The DUF1579 domain-containing protein from Actinomycetes presents a site of mixed chemistry. Aromatic and aliphatic side chains on its strands lie beside loops rich in aspartate and arginine, so a binder has to cover nonpolar surface without stranding charged or hydrogen-bonding groups away from water.

The target sequence is MNDFDFLVGTWDVINRWRRDFIDESAEWMEEFPSVLTSTSHLENRANFSECIYPTRGFSAITLRFYDPKTELWSDYWASQRHPGVIAAPVVGRIEDGRGEFHGADVQDGVPVKVRFIWSDITANSAEWEQAMSVDAGKTWITNWTSSLRRHS

The starting design, a 63-residue minibinder with no reliably modelled position on the target, is MTVAALRERPRRELRERMAGMSLAEVEREMERYARQNNGSMPSAFDRFERFFAEYLRERGLAR

Predicted complex (target, then binder):
Amino acid sequence: MNDFDFLVGTWDVINRWRRDFIDESAEWMEEFPSVLTSTSHLENRANFSECIYPTRGFSAITLRFYDPKTELWSDYWASQRHPGVIAAPVVGRIEDGRGEFHGADVQDGVPVKVRFIWSDITANSAEWEQAMSVDAGKTWITNWTSSLRRHS
Amino acid sequence: MTVAALRERPRRELRERMAGMSLAEVEREMERYARQNNGSMPSAFDRFERFFAEYLRERGLAR
Repeated sequence: MNDFDFLVGTWDVINRWRRDFIDESAEWMEEFPSVLTSTSHLENRANFSECIYPTRGFSAITLRFYDPKTELWSDYWASQRHPGVIAAPVVGRIEDGRGEFHGADVQDGVPVKVRFIWSDITANSAEWEQAMSVDAGKTWITNWTSSLRRHS
Repeated sequence: MTVAALRERPRRELRERMAGMSLAEVEREMERYARQNNGSMPSAFDRFERFFAEYLRERGLAR
């Protein structure tokens, strides 16, 4: 239930995107910064974050909800670039400074599996990555990485 | 299956759906498609814009 307590606060983030999220041959783009803020809600059963990407010209939010029956979190993304749209959730948990979350998405009409990994979590730093699979989880293409350093 | 092959079917279906539409109708359909089929990921957005521009040129609707 306290899986995202570490995230509460403000973070300076360095991001990298693969130029095409479902093409493993695509090159990585130049890294870019973001600022992440996160708050806890519903007595630790929810976590909210906002990410501001100044060089990309948009912001996004993430809503995270804990289900006590499964002891899992559902993580929902909504971007300013797609008003009125919320992504299907990725589901998982964090344990011992590492967590894997799985879900599904559609990339340019192509159904994909989605995987988030939180790793190397400390009081003042964390690593995050996203990967996608176009072959039902047989192979994975890492396409977004973030290195978090606590602000303040 | 290749990434190009994976993208061809949904794009072909979109082209079929948009056949005979006016520019305004195509613009609305493309926007609807983008909202339904592209999560929040920027690379998918960039590729869709290129597809959209190419389609408008193919139809003679480009400015």

All structures and binding outcomes here come from prediction of the interface, and none from measurement. Each round mutates the baseline, the best design so far, and is compared with it.

In round 1, N37E and G39F on the binder leave predicted binding about level. The variant does acquire a modelled pose, with loop residue F39 against target H82 and E37 hydrogen-bonding to the target backbone at D108 and G109. However, E37 also brings its negative charge near D108, which may offset those contacts. Neither mutation is kept.

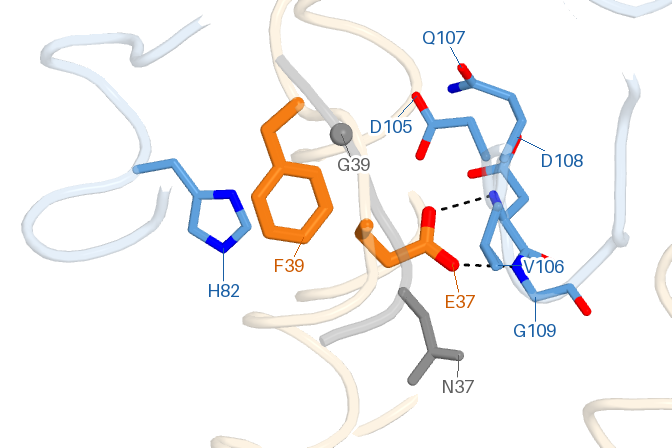
N37E and G39F near target H82 and D105 to G109, with old side chains in gray, new ones in orange and target residues in blue. Here and below, any dashes link polar atoms that lie close in one sampled model; the text counts only contacts that most of the models share.

For V3T, N38Q, A44K and F48Y in round 2, the computed result is weaker binding. The mutations span helix 1, the loop and helix 3, but neither design docks convincingly, so there are no contacts to explain the decline. The starting design remains the baseline.

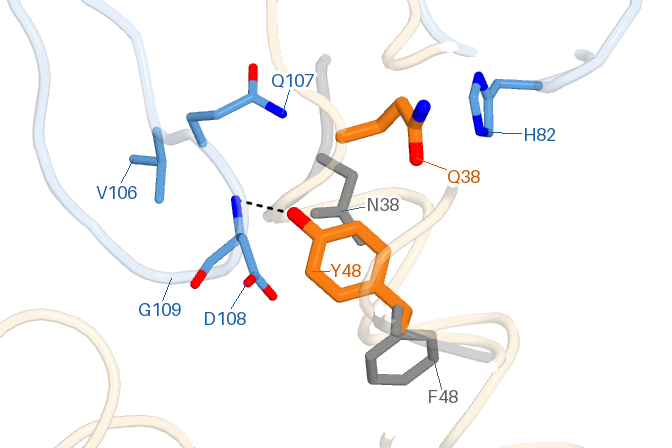
N38Q and F48Y with target H82 and V106 to G109.

If the binder takes on A34W and M41G, as in round 3, its engagement is predicted to be greatly enhanced. A defined pose appears: W34 in helix 2 rests on target H82 and hydrogen-bonds to it through the backbone, while the backbone of loop residue G41 bonds to target R81. Tryptophan offers a broad face to the histidine, and glycine may let the loop approach more closely, though their contributions cannot be separated. Both enter the baseline.

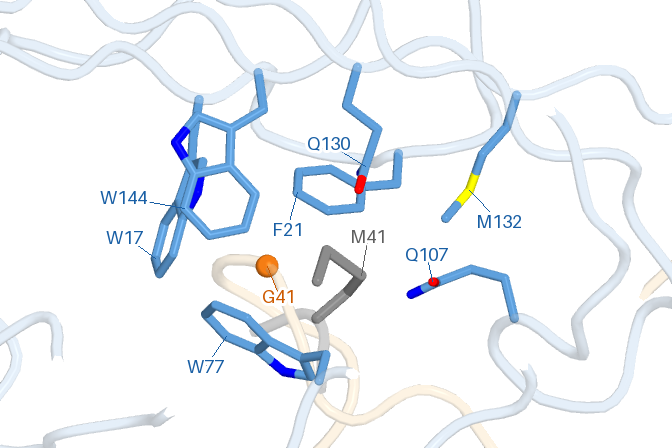
M41G with target W17, F21, W77, Q107, Q130, M132 and W144.

The round 4 variant, Q36E with N37D, gives roughly equal predicted affinity. Position 36 only grazes the target either way. D37 retains the asparagine's hydrogen bonds and now lies against target V106 and Q107, but it sets a carboxylate beside D108, and binder R11 loses its salt bridge to that residue. Gains and losses appear to cancel, and the baseline stands.

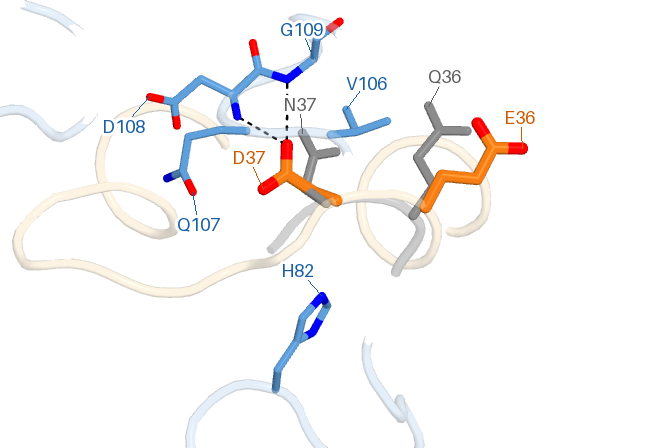
N37D and Q36E with target H82 and V106 to G109.

With N38G in round 5, predicted binding stays about where it was. The asparagine's contacts with target D105 and V106 give way to a main-chain hydrogen bond with D108, and neighbouring N37 makes new main-chain bonds to D108 and G109. The loop seems able to compensate for the missing side chain, but the mutation is not adopted.

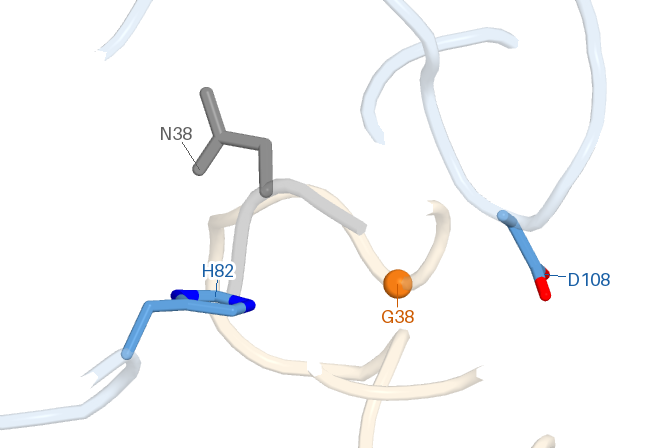
N38G with target H82 and D108, the old binder laid onto the new pose.

In round 6, R7N and Y33N on the binder send predicted binding sharply down. R7 in helix 1 forms salt bridges with target D20 and D108 and lies along I22, while Y33 in helix 2 covers G109. Asparagine supplies neither the arginine's charge and reach nor the tyrosine's ring, and the variant has no dependable pose. Either loss could be responsible, and both residues are retained.

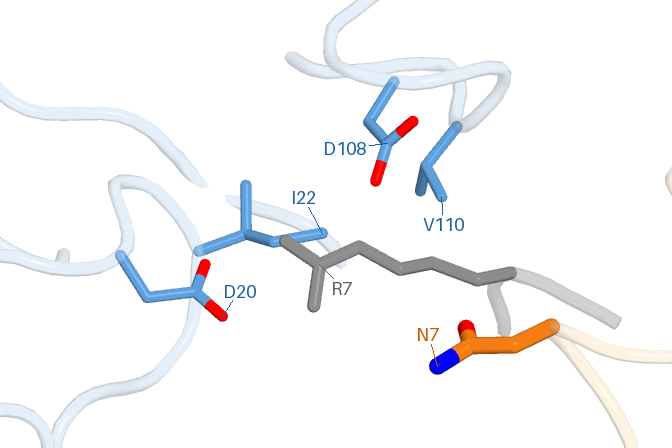
R7N with target D20, I22, D108 and V110, the variant laid onto the earlier design's pose.

Round 7 tests G39L, for which the computed binding is tighter. The glycine offers only a backbone hydrogen bond to target R81, whereas leucine lays a side chain against H82 and D108. Binder Y33 also gains hydrogen bonds and packing with D108, although R7 loses its hold there. Added nonpolar contact and a better-seated tyrosine plausibly account for the gain, and L39 joins the baseline.

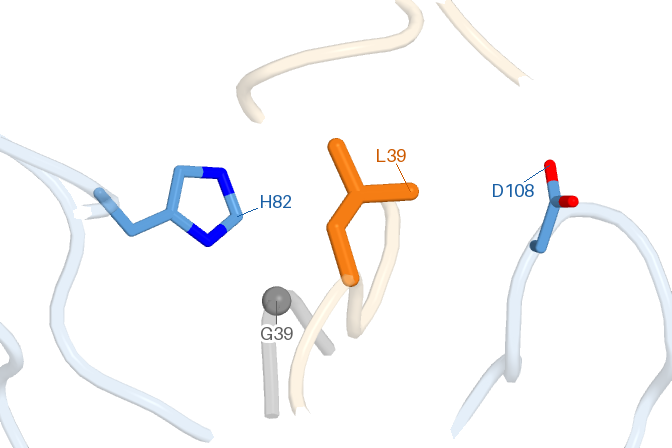
G39L with target H82 and D108.

With V3K, N37T, S40L and P42Y in round 8, engagement is expected to be severely impaired. The pose shifts. Y42 trades the proline's contacts with target R19, F21 and M29 for F58, W77, S79 and R81, and L40 reaches the hydrophobic patch around W77, A87 and V114. K3 pairs with target E24 and T37 adds hydrogen bonds, yet binder R11 and Y33 give up contacts with D108. The new contacts apparently do not repay the displacement, and all four mutations are dropped.

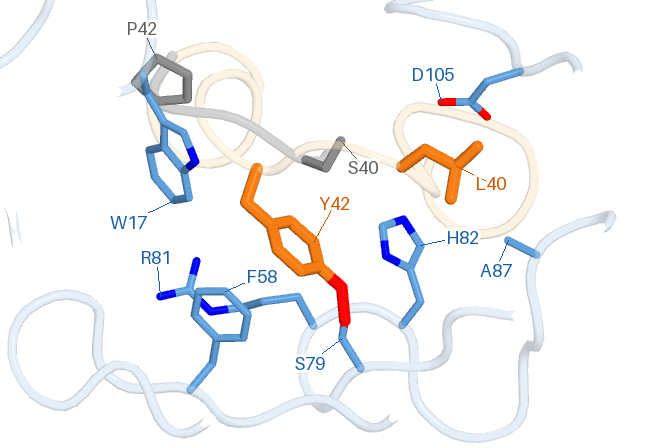
P42Y and S40L with target W17, F58, S79, R81, H82, A87 and D105, the old binder laid onto the new pose.

The round 9 variant, R35K with N37Q, shows a loss of predicted affinity. K35 in helix 2 lies against target V85 in place of the arginine's hydrogen bond to the G84 backbone. Q37 still bonds to the G109 backbone but does not pack on D108, and binder Y33 loses its bonds to D108 as well. R7 regains its salt bridge there, seemingly without making up the difference. The baseline is unchanged.

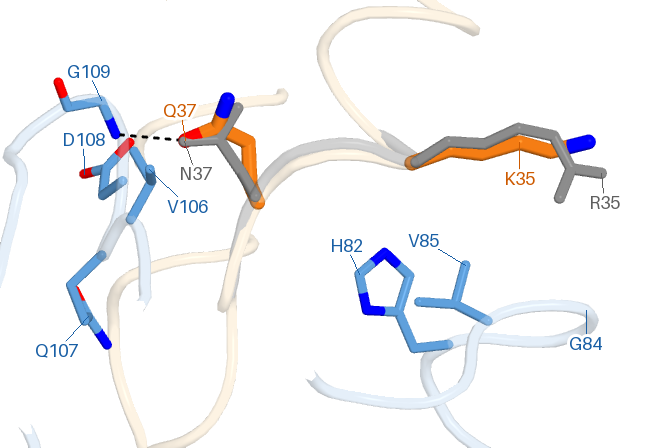
N37Q and R35K with target H82, G84, V85 and V106 to G109.

Round 10 takes N37Q alone, and predicted binding falls steeply. The same contacts of position 37 and Y33 with target D108 disappear, suggesting that the longer amide fits poorly in this version of the loop. Since the previous variant fares less badly, R35K appears to soften the damage. The baseline keeps N37.

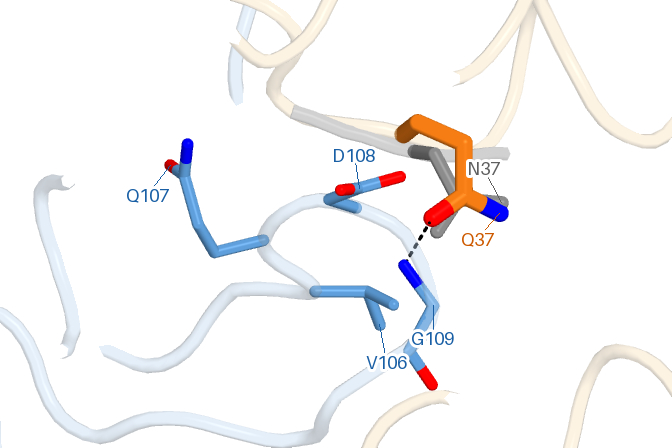
N37Q with target V106 to G109.

In round 11, R7V, Q36M, N38I and R47K on the binder bring predicted binding far down. V7 cannot form the arginine's salt bridge to target D20, and K47 in helix 3 keeps its bridge to D20 but not to D108. I38 exchanges hydrogen bonds with D105, V106 and D108 for nonpolar contact with V85 and A87, while M36 remains peripheral. Lost polar pairing on these acidic loops is a likely cause, and the set is discarded.

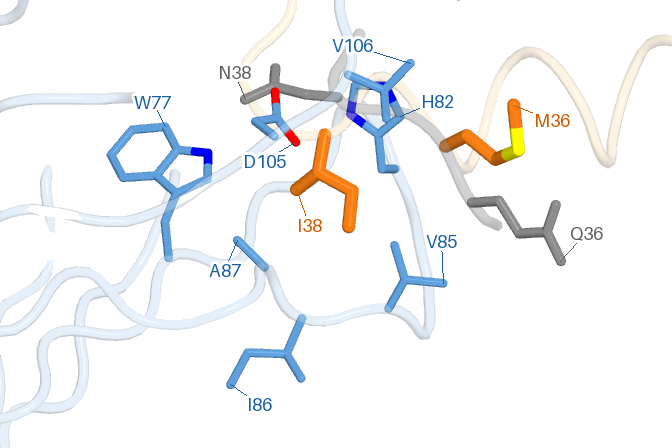
N38I and Q36M with target W77, H82, V85, I86, A87, D105 and V106.

Computed binding for W34D, N37A, R47H and F48M in round 12 is much weaker, and no trustworthy pose remains. The variant removes the tryptophan covering target H82, P83 and V85, the amide bonding to G109, and the arginine bridging D20 and D108. F48 has no consistent contact to lose. With so much removed at once, no single mutation can be blamed, and none is kept.

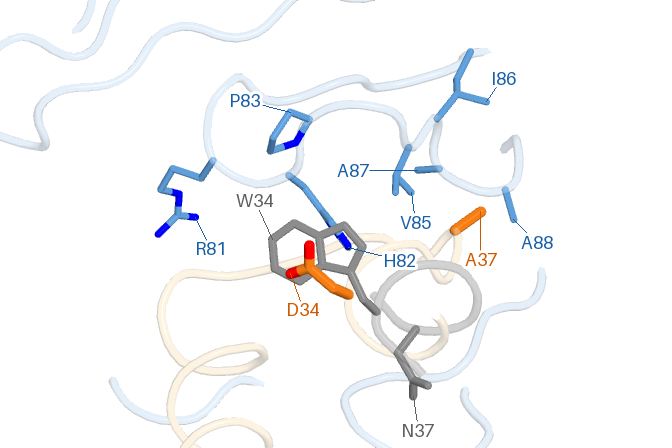
N37A and W34D with target R81, H82, P83 and V85 to A88, the variant laid onto the earlier design's pose.

If the binder takes on A19E, G20N, W34A and S43N, as in round 13, its engagement will likely be greatly impaired. Binder positions 19 and 20 make no lasting contact before or after. A34 abandons the tryptophan's surface on target H82, P83 and V85, and N43 loses the serine's hydrogen bond to the R19 backbone. The missing ring is the most plausible cause, though it is not tested alone, and the baseline holds.

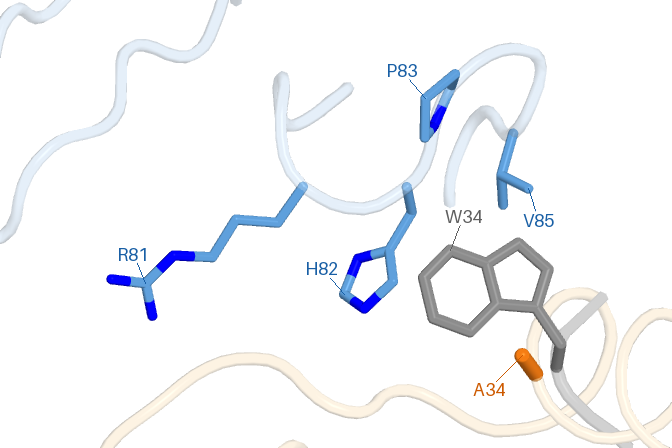
W34A with target R81, H82, P83 and V85.

The round 14 variant, combining R35K, N37Q, N38G and S43G, gives a gain in predicted affinity. Q37 now packs against target H82, V106 and Q107 and hydrogen-bonds to Q107 and the D108 backbone. The backbone of G38 bonds to D105, K35 meets V85, and G43 lets go of R19. In this model, binder L39 sits among target W77, A87, V114 and M132.

Only the two glycines distinguish this design from that of round 9, so one or both turn a predicted loss into a gain. Removing the side chain at 38 may give the adjacent glutamine room to settle, although S43G could also contribute. All four mutations pass into the baseline.

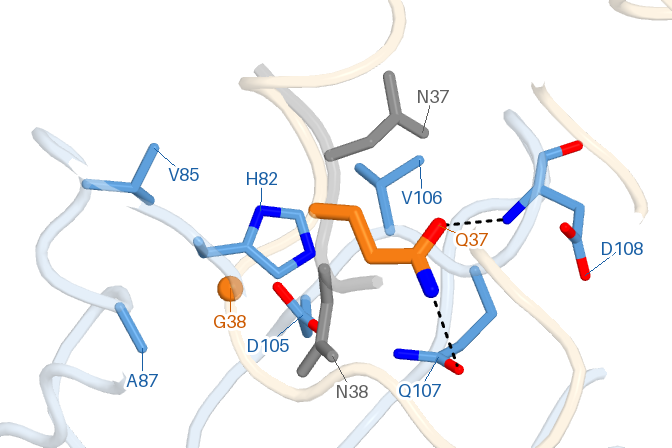
N37Q and N38G with target H82, V85, A87 and D105 to D108.

With R47Y in round 15, predicted binding drops markedly. The tyrosine touches target D20 and D108 and hydrogen-bonds to D20, but a neutral ring cannot replace the arginine's salt bridge to D108. Binder Y33 also loses its bond to the D108 backbone. This single mutation suggests that positive charge matters here, and R47 stays.

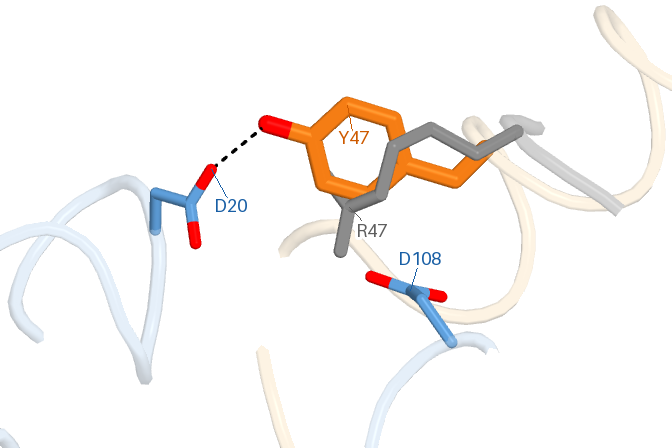
R47Y with target D20 and D108.

In round 16, V3R, Y33R, Q37N and L39M on the binder lower predicted binding substantially. R3 leaves target I22 and D23 for a salt bridge with E24, and R33 loses the tyrosine's hold on D108 and G109. N37 keeps only its backbone bond to H82. M39 still touches W77 but turns from A87, V114 and M132 toward F116 and W144. Several fitted contacts thus loosen together, and the variant is set aside.

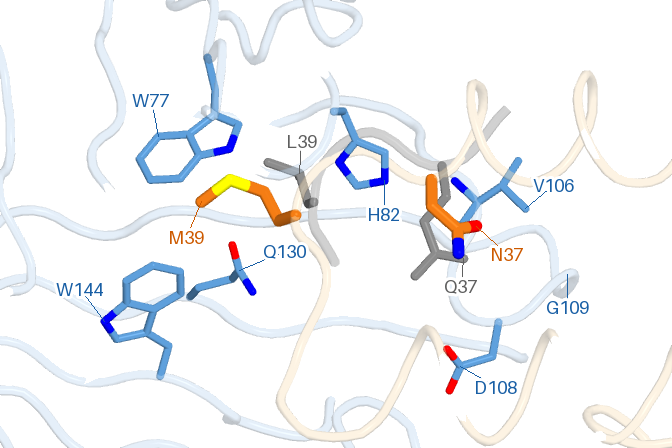
L39M and Q37N with target W77, H82, V106, D108, G109, Q130 and W144.

Computed binding for Q37E in round 17 is far weaker. Glutamate matches glutamine in size, but its side chain cannot donate a hydrogen bond, and it only brushes target V106 and G109. Binder Y33 also comes away from D108 and G109. Acids at 37 are tolerated in rounds 1 and 4, alongside other mutations, so the penalty probably reflects how closely this remodelled loop depends on the amide. Q37 is retained.

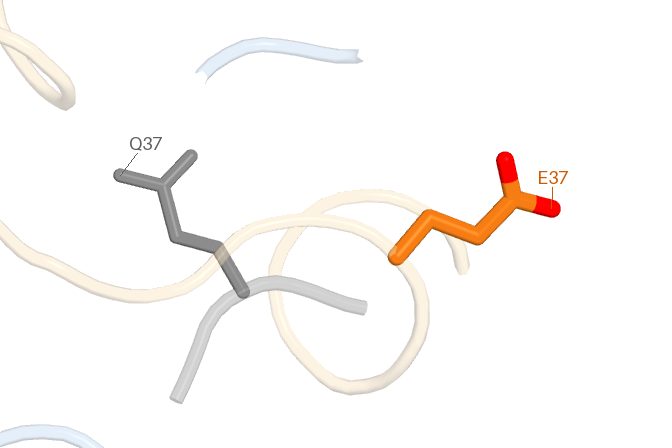
Q37E, with the old binder laid onto the new pose and no target residue near enough to be drawn.

The best design is therefore that of round 14, carrying A34W, R35K, N37Q, N38G, G39L, M41G and S43G. It has a confidently modelled interface and is predicted to bind far better than the start.

Its sequence is MTVAALRERPRRELRERMAGMSLAEVEREMERYWKQQGLSGPGAFDRFERFFAEYLRERGLAR

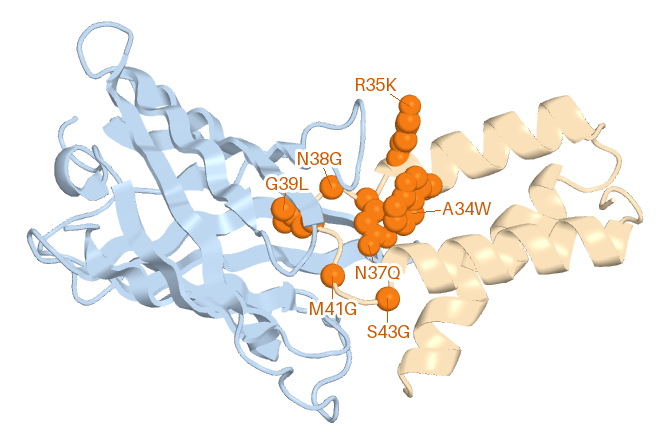
The final complex, with the target in pale blue, the binder in pale orange and side chains that differ from the start as orange spheres.

For this target, the predictions favor a binder whose central loop fits closely between H82 and the D105 to G109 segment. That loop works best with leucine at 39 against the patch around target W77, a neutral glutamine at 37 accompanied by glycines at 38 and 43, glycine at 41 beside target R81, and proline at 42 against W17 and F21. Around it, the models favor tryptophan at 34 on target H82, tyrosine at 33 over G109, and arginines at 7 and 47 facing the acidic D20 and D108, with the best single-mutation evidence for R47.

They disfavor stripping away those rings or charges, placing an acid at 37 in the final loop, and lengthening 37 to glutamine without the accompanying glycines. Variants with bulkier residues at 38, 40 or 42 also fare poorly, though always with other mutations present, and extra hydrophobic contact brings no predicted benefit when it comes with a displaced pose or broken polar pairs.